A minibinder against Mediator subunit 18

The target is Mediator of RNA polymerase II transcription subunit 18, from Protostomia: MEDLDDSAKASLGHSSGALARSALRSATRRNKHGASASVLIYNGATPLEVRLEEDEEDIDLTEYLLQGSVLDSSKDVLIHRLRGLADNVDEQVETFQDRERVLTLGPVSGQTLTLYVRQAMDVRPGMDQSDTPWTMRYIGQPELGDKSRPTVLRNSIDVGCTPNVLEFLSEMGFKQDYEFMCKGLMFRKGRMKILVYKVYKNKTADNWEPLSMSHVVELSVLAPQGHDAVAEDVRNFAEQLKPLVQLEKTDYRRL

The starting binder has 87 residues: QKLSFKDLEEFIKQFMRFLKRLNRQILKAKKEGKPSPKDIAEALINDEDFNDLFERLFRLFFKKGKGGKTNYKDYFEKFVLYIFPKN

Structure prediction before any mutation:
């Protein structure tokens, strides 16, 4: 068994420990535009300094979610409505383009563990590849609840990473099950994130073709478990989008 | 002895929560300088929670059996590079 000896451990502990304990800014593709999405993913709240120095049990954030779809021919009417309802009326609507890989491990006792690796694809010419946001995501089993529950609940853990994460996960035994690309618009209302996007499949050698004639509409908030008022807020906003789109307790993770 | 799916899933969640906490710590260090992956690895060697998680991760998921033993310390800096960017 090989370990660092006690002398090497003592030598390493003095100088480098303080440097590594400083927090790394979690960067998402939305940080480039000054959006609060990275703060929502990283902290789940507005940009307040949050201390995580304690060895408190980490609290998983819960995603409160409604999803639906709208035909391509009808999306502009929905977008016009969202411009009237969402925050930052005077700003250009934020766009995104993400490639997402669905990686699986197993089966283990008949079940498969899934991780999602997202890469922002909207990179300006000349940007360093290390500046492109990558995120590794775990999503727990969705809870639909009974009819009285306004949204799907699912735990999520998002971790900023590098492109090298693919090799790391491959060495752990994960294999890519499928991939897709999402391209669309993001709106915000308070803590609520609204996505309207089209899904593409990789036909051959990065020849991306639409998966359907529709856009996905997704309404979500990240918050700690037990925030029932959040679920109600999500439902109330979804009601304001009727009849342009019907948002339901559905998990469209299979694309 | 084989792990149940629940045990495997809970371990992966625990590891990801640790990585999320670590990202925050690295961001804090970046304000005082730009820590390299090597600096991060050196700090993590002295962190008992990380060593326990990483050793377990390594034993559970990384392939063995080519007749030689795998030195998890030789892989340590390499795995830091998988998750965290270079300077």
């Amino acid at each position: 068994m090989e370990d660092l000896d006690d002398s090497a451990k003592a030598s390493l502990g003095h100088s480098s420990g303080a440097l590594a304990r400083s927090a790394l800014r979690s960067a998402t593709r939305r940080n480039k535009h000054g959006a609060s999405a990275s703060v929502l993913i990283y902290n789940g709240a507005t940009p307040l300094e949050v201390r995580l120095e304690e060895d408190e049990e980490d609290i998983d954030l819960t995603e409160y979610l409604l999803q639906g779809s709208v035909l391509d021919s009808s999306k502009d009417v929905l977008i016009h409505r969202l411009r009237g309802l969402a925050d930052n009326v005077d700003e250009q609507v934020e766009t995104f383009q993400d490639r997402e890989r669905v990686l699986t491990l197993g089966p283990v006792s008949g079940q498969t563990l899934t991780l999602y690796v997202r890469q922002a694809m909207d990179v300006r010419p000349g940007m360093d590849q290390s500046d492109t946001p990558w995120t590794m995501r775990y999503i727990g089993q969705p809870e639909l609840g009974d009819k009285s529950r306004p949204t799907v609940l699912r735990n999520s853990i998002d971790v900023g990473c590098t492109p090298n994460v693919l090799e790391f996960l491959s060495e752990m035994g994960f294999k890519q099950d499928y991939e897709f690309m999402c391209k669309g618009l993001m709106f915000r209302k308070g803590r609520m994130k609204i996505l309207v996007y089209k899904v593409y499949k990789n036909k051959t050698a990065d020849n991306w073709e639409p998966l359907s004639m529709s856009h996905v509409v997704e309404l979500s908030v990240l918050a700690p478990q037990g925030h029932d008022a959040v679920a109600e807020d999500v439902r109330n906003f979804a009601e304001q989008l009727k009849p342009l789109v019907q948002l339901e307790k559905t998990d469209y993770r299979r694309l | 002895q084989k792990l149940s799916f629940k045990d495997l899933e809970e371990f992966i969640k625990q590891f990801m929560r640790f990585l999320k906490r670590l990202n925050r710590q690295i961001l804090k260090a970046k304000k005082e300088g730009k820590p390299s992956p090597k600096d991060i690895a050196e700090a993590l060697i002295n962190d008992e929670d990380f060593n326990d998680l990483f050793e377990r991760l390594f034993r559970l998921f990384f392939k063995k059996g080519k007749g030689g033993k795998t030195n998890y310390k030789d892989y340590f800096e390499k795995f830091v590079l998988y998750i965290f960017p270079k300077n």

The binder's first helix lies across target strands bearing Leu113, Met136, Tyr138, Ile157 and Val159. Its fourth helix, helped by Phe61 and Phe62, meets a target helix where hydrophobic Phe168 and Met172 sit beside acidic Glu167 and Glu171. All structures and binding effects here are computed, and none comes from experiment. Each variant is built on, and compared with, the best design so far, called the reference.

1. Isoleucine in place of Phe5 and glycine in place of Arg21, both in the first helix, score below the reference. Ile5 reaches the same target residues as the ring did (Val108, Gln111, Thr112 and Leu113), and Arg21 only grazed target Asp58. A smaller hydrophobic surface or a helix loosened by glycine could be responsible.

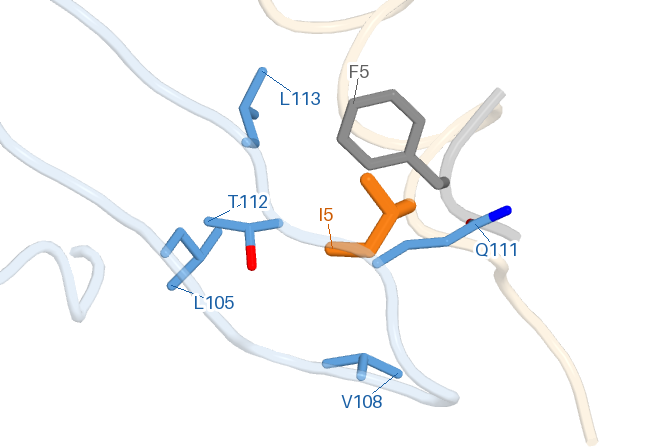
Isoleucine in place of Phe5 near target Val108 and Leu113, with the old side chain gray, the new one orange and target residues blue. The close-ups each come from a single predicted structure, whose polar contacts are dashed; the text counts only contacts that most of the models share.

2. Lysine in place of Glu42, in the second helix, leaves the prediction about level. Neither side chain holds a contact with the target, which probably explains why reversing the charge matters so little. The reference stays.

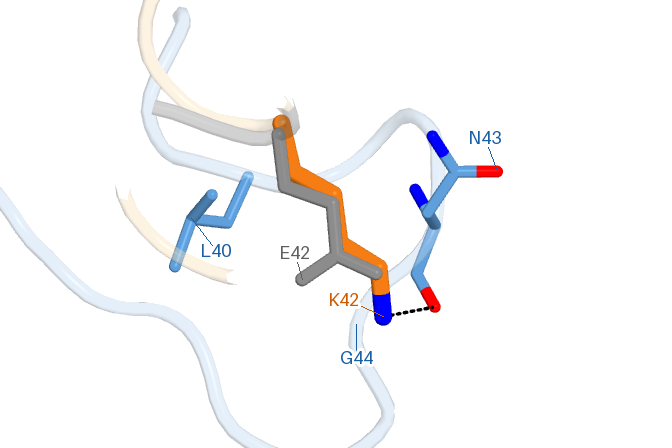
Lysine in place of Glu42, with target Leu40, Asn43 and Gly44.

3. With tyrosine in place of Lys28, in the first helix, the variant roughly ties the reference and is set aside. The lysine brushed target Glu53, and the ring finds no lasting partner. The binder shifts and makes new contacts around target Asn155 and Ile59, without net benefit.

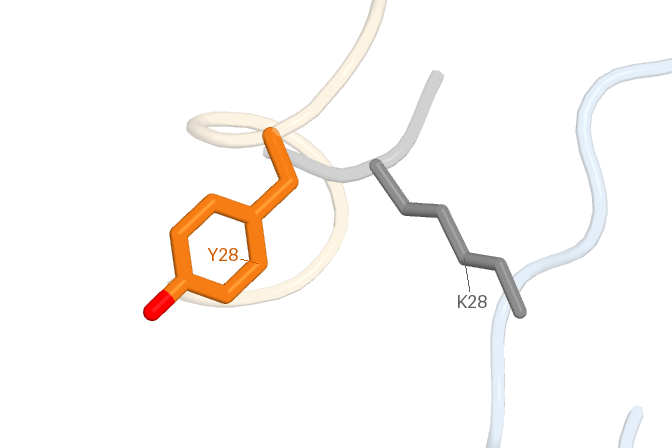
Tyrosine in place of Lys28, with no target residue close enough to draw.

4. Aspartate in place of Phe5, with proline in place of loop residue Phe62, comes out behind in the prediction. Position 5 trades its packing around target Val108 and Leu113 for a backbone hydrogen bond to Gln111, while position 62 lets go of target Glu171 and Met172. Losing hydrophobic cover at both sites is a plausible cause, though their shares cannot be separated.

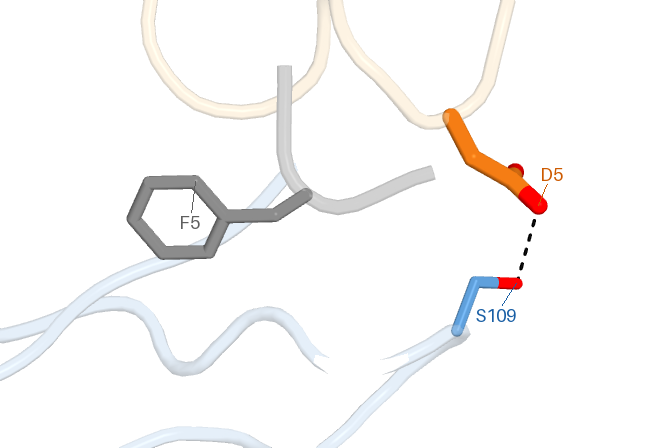
Aspartate in place of Phe5, with target Ser109.

5. Leucine in place of Tyr82, in the fourth helix, scores above the reference. The tyrosine lay against target Asn164, Glu167, Phe168 and Glu171, hydrogen bonding to both glutamates. Leucine gives up those bonds, packs against Val165 and Phe168, and holds target Thr162 through its backbone. A compact aliphatic group seems to suit this hydrophobic spot better, perhaps because exposed glutamates are already well served by water. This variant becomes the reference.

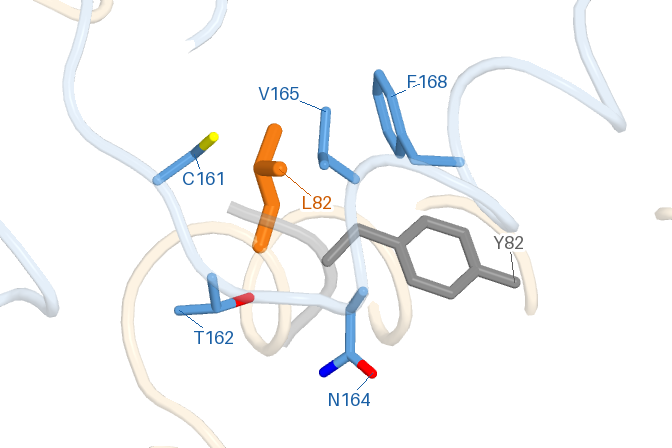
Leucine in place of Tyr82, with target Thr162, Val165 and Phe168.

6. Leucine in place of Tyr72 and threonine in place of Ile83, both in the fourth helix, fall behind in the prediction. Position 72 loses its contact with target Leu4, while position 83 remains at the fringe of target Thr162. The binder also slips at target Asn164 and Glu171, so either replacement may have unsettled this helix.

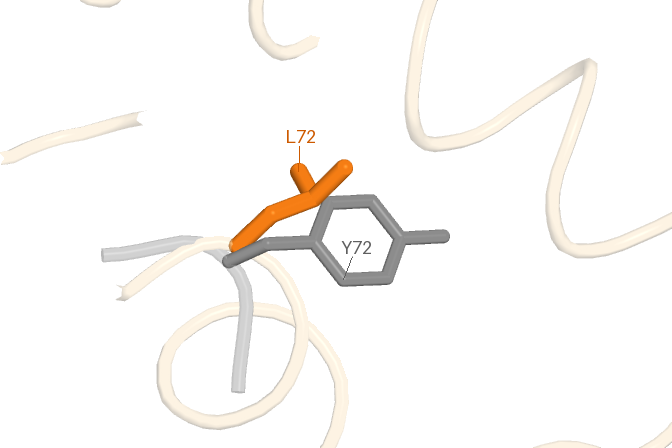
Leucine in place of Tyr72, with no target residue close enough to draw.

7. Tyrosine in place of Ile12, in the first helix, scores far below the reference. Isoleucine sat against target Leu113 and Leu115; tyrosine keeps Leu113 but leaves Leu115 for Leu105 and Phe174. Meanwhile the binder's Phe61 loses target Leu105, and its Phe62 loses Glu171. The long, polar-tipped ring probably crowds this hydrophobic patch and displaces its neighbours.

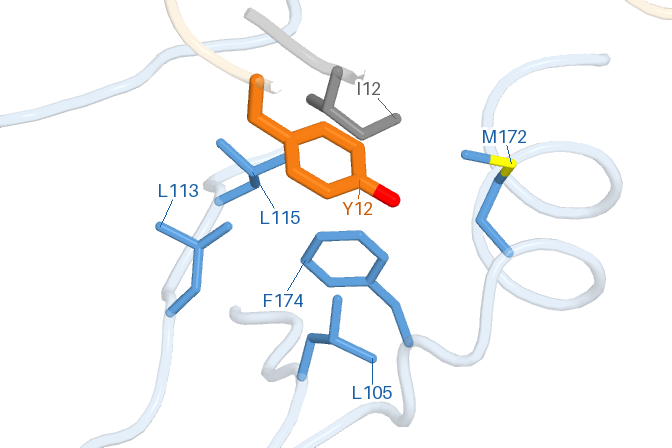
Tyrosine in place of Ile12, with target Leu105, Leu113, Leu115 and Phe174.

8. Arginine in place of Glu42 makes no real difference to the prediction and is not kept. Like glutamate and lysine, it forms no stable contact with the target, so charge here appears unimportant.

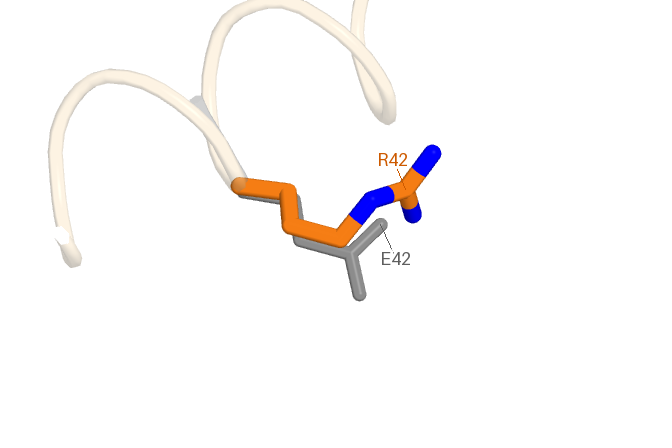
Arginine in place of Glu42, with no target residue close enough to draw.

9. Leucine in place of both Met16, in the first helix, and Lys78, in the fourth, comes out ahead in the prediction. Leu16 keeps methionine's contacts with target Met136, Tyr138, Ile157 and Val159, dropping only Arg137. Leu78 forfeits salt bridges to target Glu167 and Glu171, but still lies against both and adds Phe168. Nearby, the binder's Phe62 gains Phe168 and Met172, and its Tyr75 leaves Phe168 and hydrogen bonds to Glu171. Better hydrophobic packing may outweigh the lost ion pairs, although neither replacement is tested alone. Both are carried into the new reference.

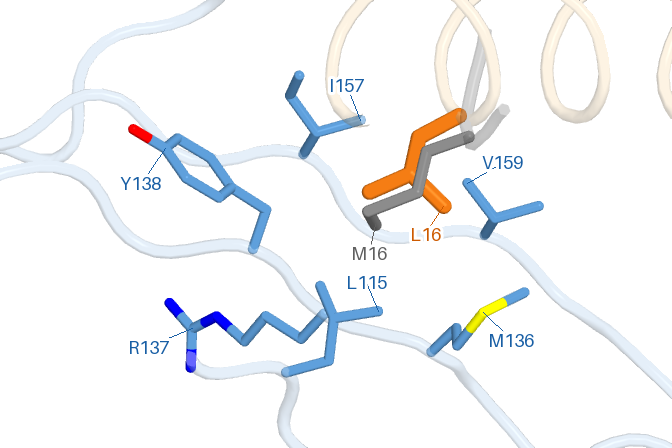
Leucine in place of Met16, with target Met136, Tyr138, Ile157 and Val159.

10. With leucine in place of loop residue Gly65, the variant scores below the reference. Glycine had no regular partner, and leucine reaches target Leu105. However, the binder's Leu57 comes off target Met172 and its Phe62 off Phe168. The loop may need glycine's flexibility or small size to keep those residues seated.

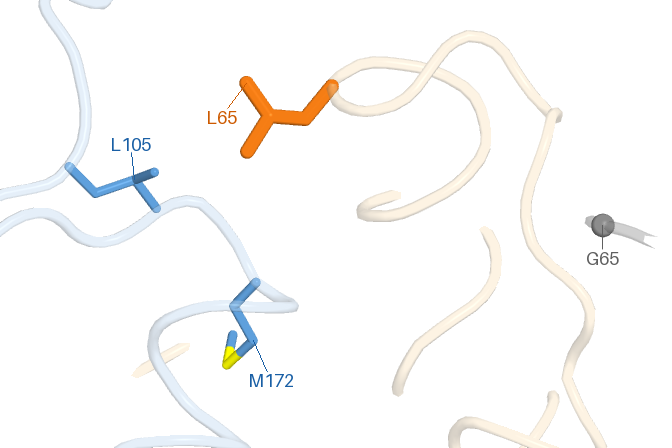
Leucine in place of Gly65, with target Leu105 and Met172.

11. Glycine in place of Phe15, in the first helix, and tyrosine in place of Glu48, in the third, land far behind in the prediction. Position 15 loses target Phe168, as does the binder's Phe62. Position 48, formerly just within reach of target Asn31 and Lys32, now meets Ala10. Glycine could weaken the helix, or tyrosine could favour a poorer pose.

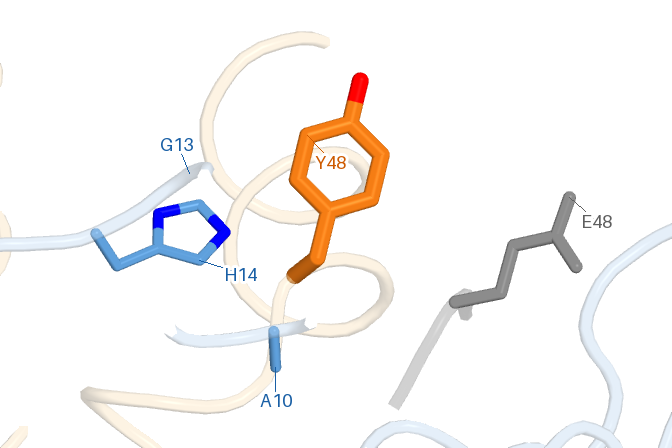
Tyrosine in place of Glu48, with target Ala10, Gly13 and His14.

12. Serine in place of Pro85, in the binder's closing loop, scores far below the reference. Both residues only skim target Thr162, so the direct contacts do not explain the drop. Proline's rigidity may help position the preceding helix, whose Tyr75 loses its hydrogen bond to target Glu171.

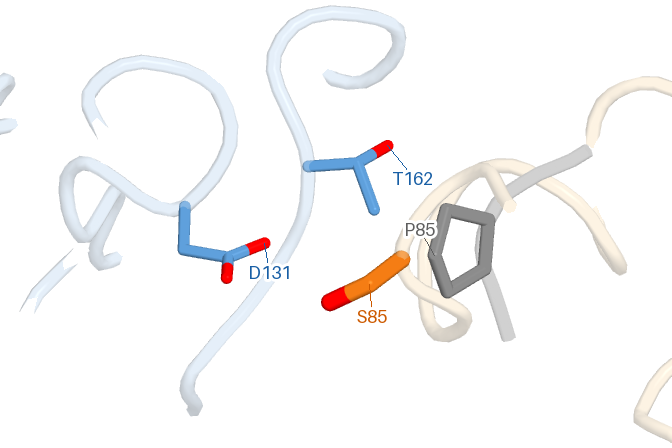
Serine in place of Pro85, with target Asp131 and Thr162.

13. Alanine in place of both Phe15 and Asn46, the latter in the second helix, scores about even with the reference, which stays. Ala15 no longer reaches target Phe168, and position 46 leaves target Thr28 for faint contact with Ala20 and Leu24. Losing the Phe15 ring is thus tolerable here, which suggests that variant 11 suffers from glycine itself, from Tyr48, or from the combination.

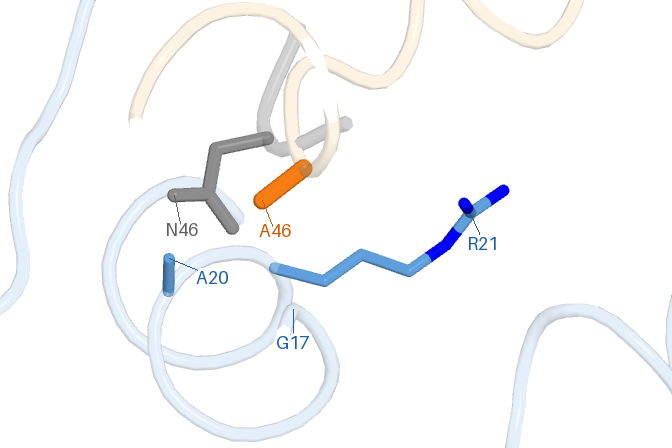
Alanine in place of Asn46, with target Gly17, Ala20 and Arg21.

14. Alanine in place of Gln25, in the first helix, neither gains nor loses appreciably in the prediction. Glutamine lay along target Val50, Arg51 and Leu52, hydrogen bonding to the Arg51 backbone. In a shifted pose alanine meets target Ala27, and the binder's Phe18 finds Thr28. This edge of the interface seems able to rearrange at little cost. Gln25 is retained.

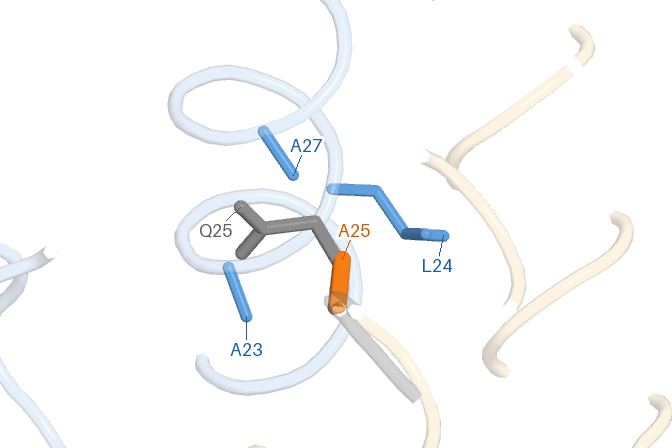
Alanine in place of Gln25, with target Ala23, Leu24 and Ala27.

15. Aspartate in place of Lys38, in the second helix, and glutamine in place of Asp74, in the fourth, come out behind in the prediction. Neither position engages the target before or after, so any effect is presumably indirect. The binder's Leu16, Tyr75 and Leu78 lose their contacts with target Ile157, Glu171 and Phe168, respectively.

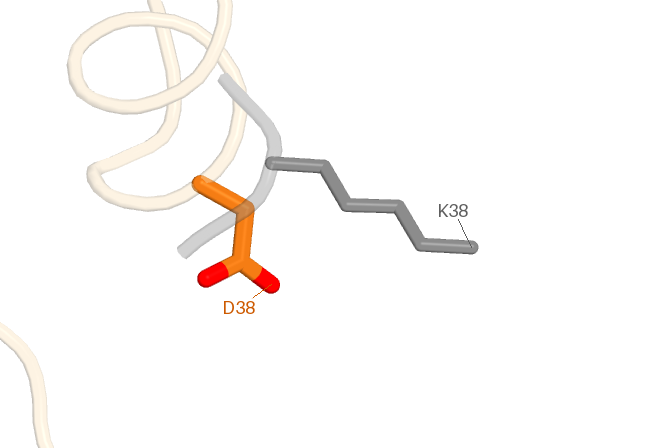
Aspartate in place of Lys38, with no target residue close enough to draw.

16. Aspartate in place of Glu77, in the fourth helix, scores on a par with the reference and is not adopted. The charge is preserved, and neither side chain has a persistent partner on the target.

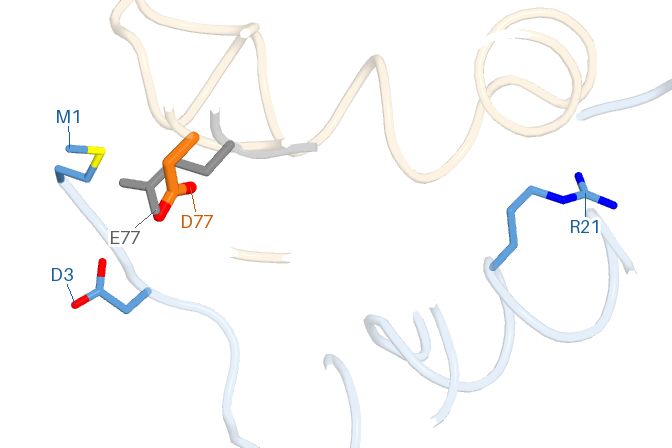
Aspartate in place of Glu77, with target Met1, Asp3 and Arg21.

The best design is variant 9, carrying leucine in place of Met16, Lys78 and Tyr82. It scores far above the starting binder, with a confidently predicted interface: QKLSFKDLEEFIKQFLRFLKRLNRQILKAKKEGKPSPKDIAEALINDEDFNDLFERLFRLFFKKGKGGKTNYKDYFELFVLLIFPKN

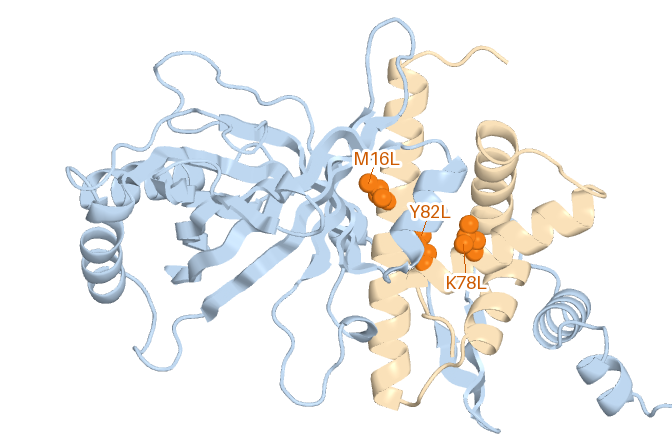
The final complex, with the target pale blue, the binder pale orange and the replaced side chains as orange spheres.

For this target, the predictions favor hydrophobic side chains of the right size on two adjoining surfaces. On the target's strands, the binder's Phe5 and Ile12 cover Leu113, while Leu16 lies over Met136, Tyr138, Ile157 and Val159. Position 12 prefers isoleucine to a bulky tyrosine. Around target Phe168 and Met172, the favored arrangement is leucine at binder positions 57, 78 and 82, with phenylalanine at 61, 62 and 79. Leu82 has the clearest individual support, while Leu16 and Leu78 are supported as a pair.

Polar contacts border this core, including the binder's Tyr75 to target Glu171, Arg17 to Asp60, and backbone bonds to Thr162, but pairing every target glutamate with a charge appears unnecessary. Binder positions 25, 28, 42 and 77 tolerate the replacements tried. The predictions argue against stripping the rings from positions 5 and 62 together, putting leucine in place of Gly65, or giving up Pro85 for serine, even though those last two residues make little direct contact.